Q: The target is the poly-beta-hydroxybutyrate-responsive repressor from Bacillales, and the binder is a 123-residue nanobody.

Target: MERGLLGKAPKNFLLPYILLILREVPVHGYELVQKLAVFGFQDVDRGNVYRILRQLEKDHYVQSEWNTETAGPAKRLYSLTDAGEAYLRLYAAELERYQSMLDQFFRTYSSILNLYNPFLGVSGGPLTDPANSTKTGRSHHDPGHPESKET

Starting design: QVQLQESGGGLVQAGGSLRLSCTTSGRTSSIFLMSWFRQAPGEEREFVGAILVRSGLTDYADSVKGRFTISRDNAKNTFYLQMNSLKTEDTAVYYCAALVLLGSAGEEGKTYWGQGTQVTVSS

How does this design sit on the target?

A: Every structure and every effect on binding here is a computational prediction, not a measurement. Numbering is sequential along each chain and follows no antibody scheme.

The binder covers a mostly helical surface. In CDR1, its F32 lies against target Y87 and Y91, and its L33 against Y61 and Y87. In CDR2, its L52 meets target L90 and E94, its L57 meets A93 and R97, and its D59 forms a salt bridge with R89. The framework takes part too: binder F37, R45, F47 and W113 together cover target D59, H60, D82, A83 and A86. In CDR3, binder L99, L101 and L102 touch target Y87, L15 and N12 respectively, while binder E108 pairs with target R51 and binder T111 hydrogen-bonds to target D59.

Q: The best design so far serves as the template for each step. The first mutation is L101→N, at the CDR3 leucine resting on target L15. Does it help or harm binding?

A: Neither, really, by the prediction, so the template stays. The asparagine leaves target L15 and only grazes N12. Trading a hydrophobic side chain for a polar one at no evident cost suggests that the L15 contact carries little weight.

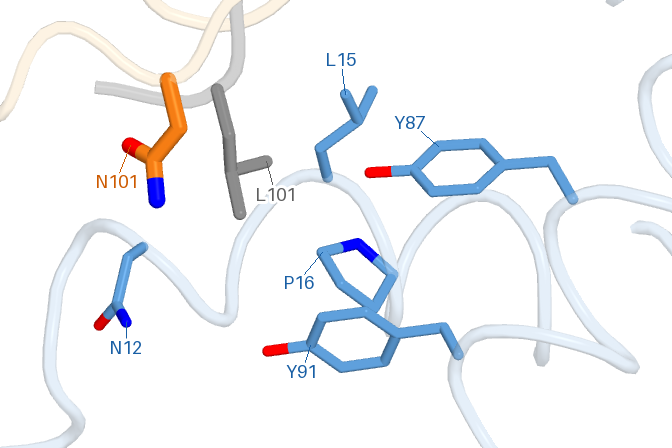
Binder L101→N, with the old side chain in gray, the new one in orange, and target N12, L15, P16, Y87 and Y91 in blue. Dashes in these pictures mark polar contacts in a single prediction; some don't hold up in repeat predictions, and the text doesn't count them.

Q: Next door, binder L102 lies against target N12. Does the L102→F variant bind more tightly than the template?

A: No, predicted binding is essentially unchanged, and leucine stays. Phenylalanine meets the same target residue, N12, whose small polar side chain probably offers a ring little extra to grip.

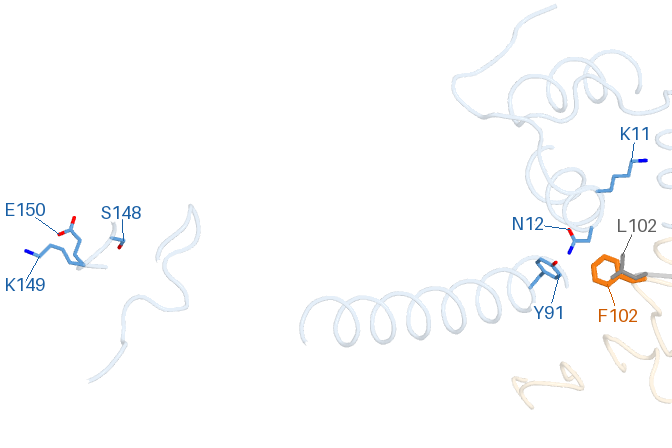
Binder L102→F, with target residues including K11, N12 and Y91.

Q: Binder S29, in CDR1, has no stable contact with the target. What is the net effect of S29→A?

A: No net effect is computed, and the mutation is not kept. Alanine makes no lasting contact either, so the serine hydroxyl appears dispensable for binding.

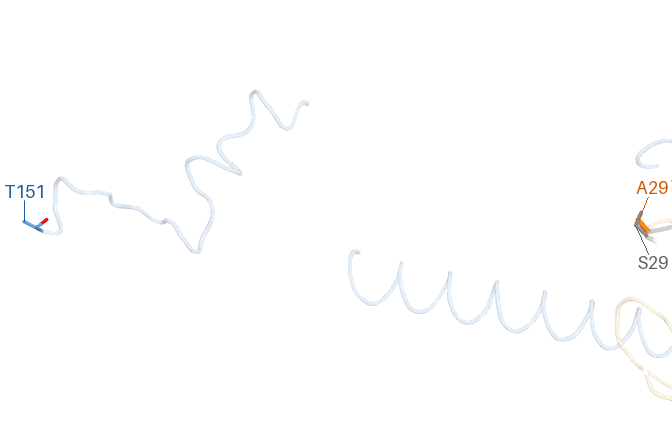
Binder S29→A, with target T151.

Q: Does S29→G, which removes that unengaged side chain altogether, make this a weaker binder?

A: Not weaker, just equivalent in the prediction, so serine remains. Glycine also stays out of steady contact. It allows the backbone more freedom, which seems to matter little at this point in the loop.

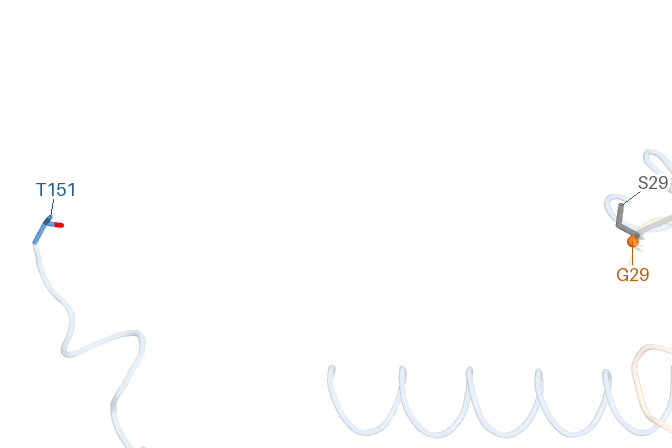
Binder S29→G, with target T151.

Q: In CDR2, binder T58 just brushes target L90. Tell me plainly whether T58→S helps or harms.

A: It is predicted to do neither, and the template is unchanged. Serine keeps the hydroxyl and the same glancing touch on target L90, so threonine's extra methyl group probably adds little.

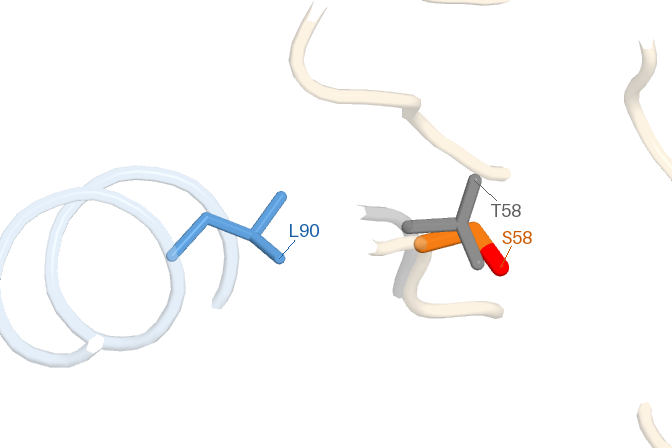
Binder T58→S, with target L90.

Q: Binder A50, also in CDR2, touches target L90 just as lightly. Does the A50→F variant bind more tightly?

A: No; predicted binding is far weaker, and alanine stays. The variant cannot be placed on the target with confidence, so there are no new contacts to interpret. One plausible reason is crowding: position 50 lies among binder residues already fitted against the target helix carrying A86 and L90, and a bulky ring could push the surfaces apart. A light contact need not mean there is room to fill.

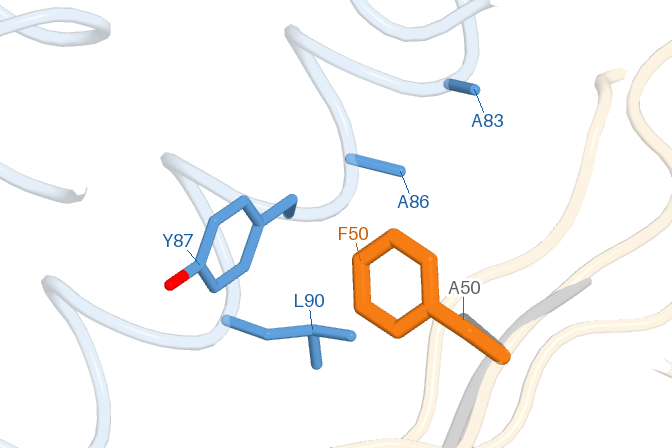
Binder A50→F laid onto the template's pose, with target A83, A86, Y87 and L90.

Q: Back at binder S29, which has no regular partner on the target, what is the net effect of S29→N?

A: None is predicted, so it is not carried forward. The amide can both donate and accept hydrogen bonds, but it finds no steady partner, probably because the position is too peripheral.

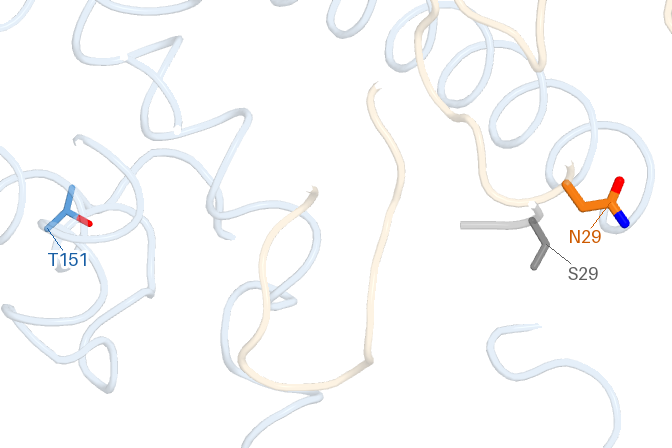
Binder S29→N, with target T151.

Q: L101→V shortens the binder side chain that leans on target L15 while keeping it hydrophobic. Is binding weaker?

A: It is modelled as equivalent, and the template keeps leucine. Valine has no consistent target contact. Both it and asparagine give up target L15 without a clear penalty, which strengthens the inference that this contact is optional.

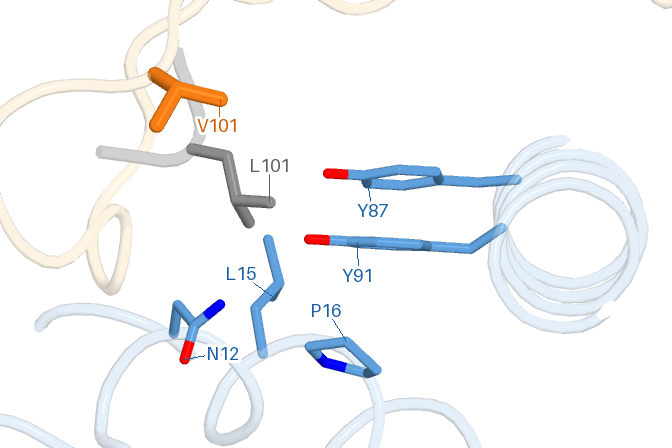
Binder L101→V, with target N12, L15, P16, Y87 and Y91.

Q: L102→W puts the largest side chain where the binder's leucine meets target N12. Does that help or harm?

A: Neither, as computed, and leucine is retained. Tryptophan reaches target K11 as well as N12. These polar residues probably lie at the exposed rim of the site, where touching more surface need not bury anything useful.

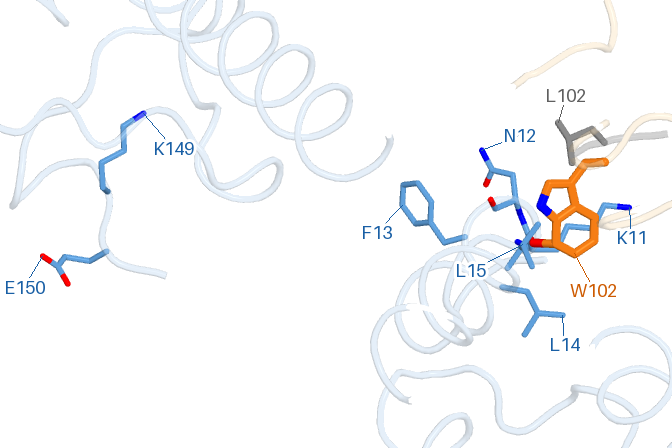
Binder L102→W, with target residues including K11, N12, F13, L14 and L15.

Q: Does S29→H, placing a ring at that noncontacting CDR1 position, give tighter binding than the template?

A: No, the expected binding is about the same, and serine stays. Histidine forms no stable contact. With alanine, glycine and asparagine equally neutral, the target seems indifferent to this binder position.

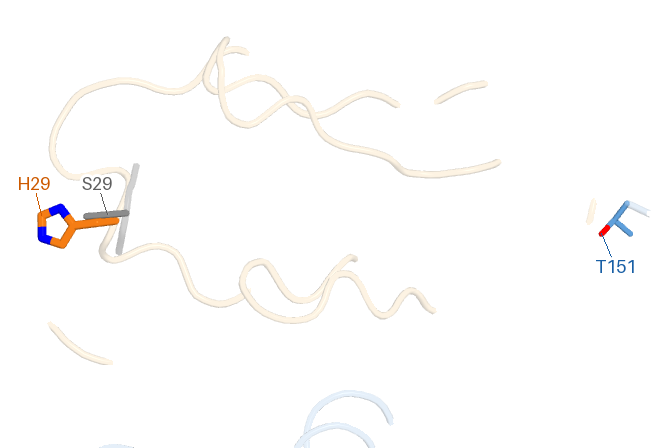
Binder S29→H, with target T151.

Q: Binder L52, in CDR2, presses against target L90 and E94. What is the net effect of trimming it with L52→A?

A: A net gain in predicted binding, and this variant becomes the template. Alanine only skims target L90 and E94, while binder F32 gains a contact with E94. The leucine may have been holding its neighbours off the helix, or placing hydrophobic bulk awkwardly beside a charged glutamate. A smaller residue could let the surrounding surface settle better.

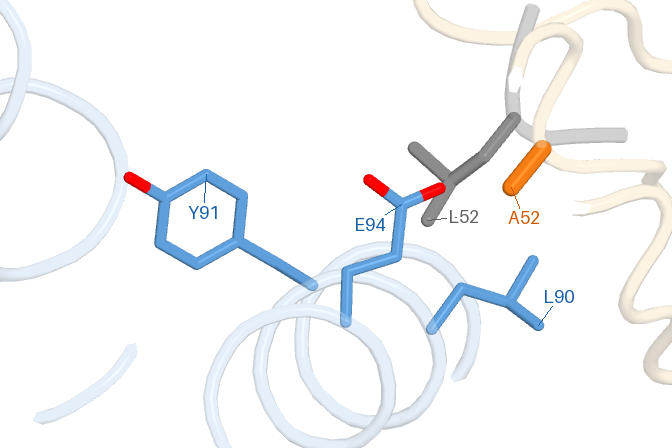
Binder L52→A, with target L90, Y91 and E94.

Q: On the template carrying A52, binder A105 in CDR3 makes no persistent target contact. Does A105→G weaken binding?

A: No, the two are predicted to be equivalent, so alanine stays. Glycine does not engage the target either, and any added loop flexibility appears to make little difference.

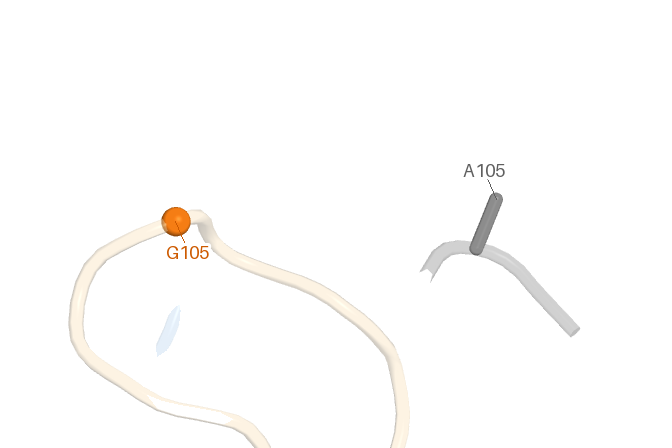
Binder A105→G, with the old binder laid onto the new pose and no target residue close enough to be drawn.

Q: Binder G109, further along CDR3, has faint contacts with target L15, Q55 and D59. Does G109→R help or harm?

A: Neither, really, in the prediction, and glycine is kept. Arginine lies against target L15 and shows no salt bridge to target D59. Binder L101 loses its L15 contact, while binder L99 gains one with target Y61. The contacts seem to be redistributed without improving the overall fit.

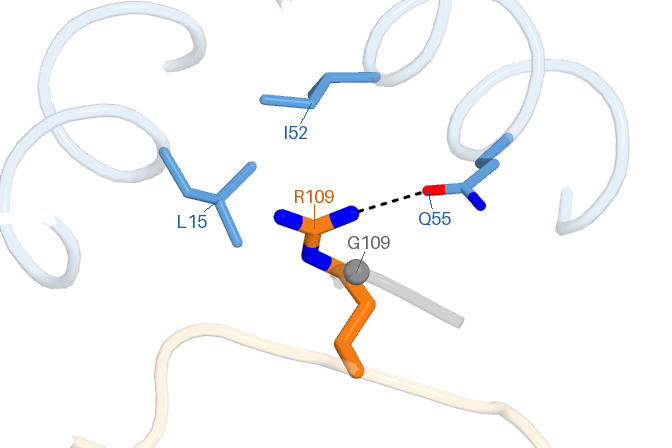
Binder G109→R, with target L15, I52 and Q55.

Q: In the current template, binder L102 no longer touches the target reliably. Does the L102→I variant bind more tightly?

A: No, computed binding hardly moves, and the template stands. Isoleucine contacts target N12, and a hydrogen bond appears between binder S35 and target Y61. The contacts do not explain why that bond brings no gain, though the outcome matches those for phenylalanine and tryptophan at this position.

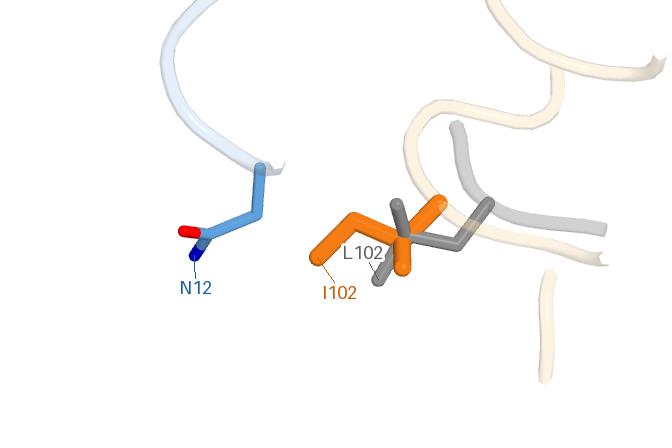
Binder L102→I, with target N12.

Q: Binder K110, in CDR3, only grazes target Q55 and D59. What is the net effect of K110→F?

A: A net gain in modelled binding, so F110 joins A52 in the template. The ring rests against target Q55. Elsewhere, binder A105 and E107 both reach target K11, and binder L99 meets target Y61. Binder L101 loses target L15, and binder W113 loses a hydrogen bond to target D59.

A flat ring probably lies along the glutamine better than a flexible, charged lysine does. Contacts change all along CDR3, however, so some of the benefit may come from the loop reseating.

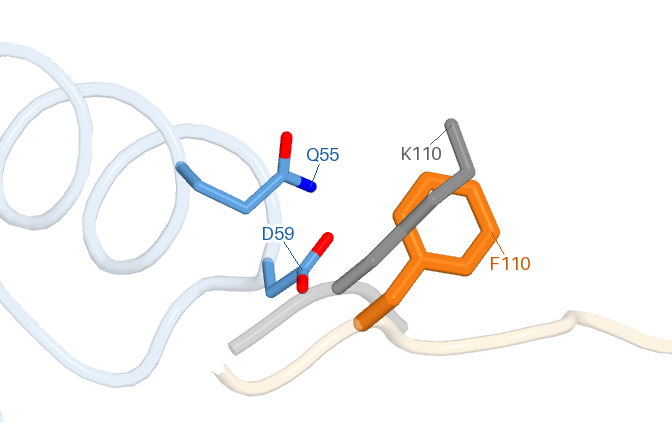
Binder K110→F, with target Q55 and D59.

Q: Which design comes out best overall?

A: The one carrying L52→A and K110→F. It is predicted to bind far better than the starting design, although confidence in its modelled interface is only moderate.

Final design: QVQLQESGGGLVQAGGSLRLSCTTSGRTSSIFLMSWFRQAPGEEREFVGAIAVRSGLTDYADSVKGRFTISRDNAKNTFYLQMNSLKTEDTAVYYCAALVLLGSAGEEGFTYWGQGTQVTVSS

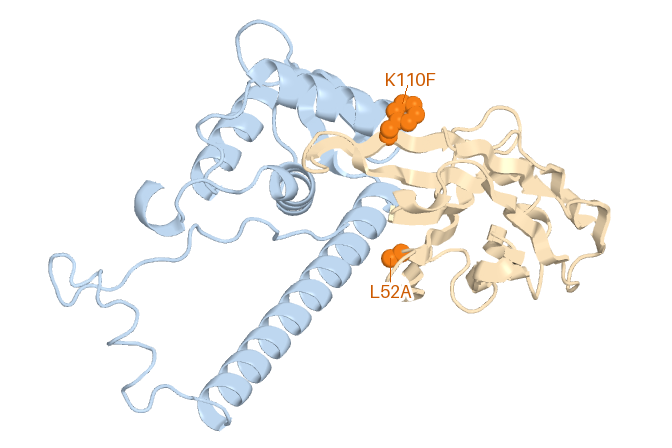
The whole final complex, with the target in pale blue, the binder in pale orange, and the side chains from L52→A and K110→F as orange spheres.

Q: What does this target want from a binder?

A: The predictions favor aromatic and other hydrophobic side chains over its helical face. In the final design, binder F32, L33 and L99 surround target Y87, binder F37 and W113 meet target H60, and binder F47 covers target D82, A83 and A86. Polar partners complete the fit: the acidic binder residues D59 and E108 pair with target R89 and R51, and binder S55 and T111 hydrogen-bond to target E94 and D59. None of these binder positions is mutated in any step, so their importance is inferred from contacts alone.

The direct comparisons favor small side chains at binder 50 and 52, facing target L90, and phenylalanine over lysine at binder 110, facing target Q55. They show little to gain from the substitutions tried at binder 29, 58, 101, 102, 105 and 109, even those that add contacts. What they argue against is bulk where CDR2 meets the helix, above all a phenylalanine at binder 50.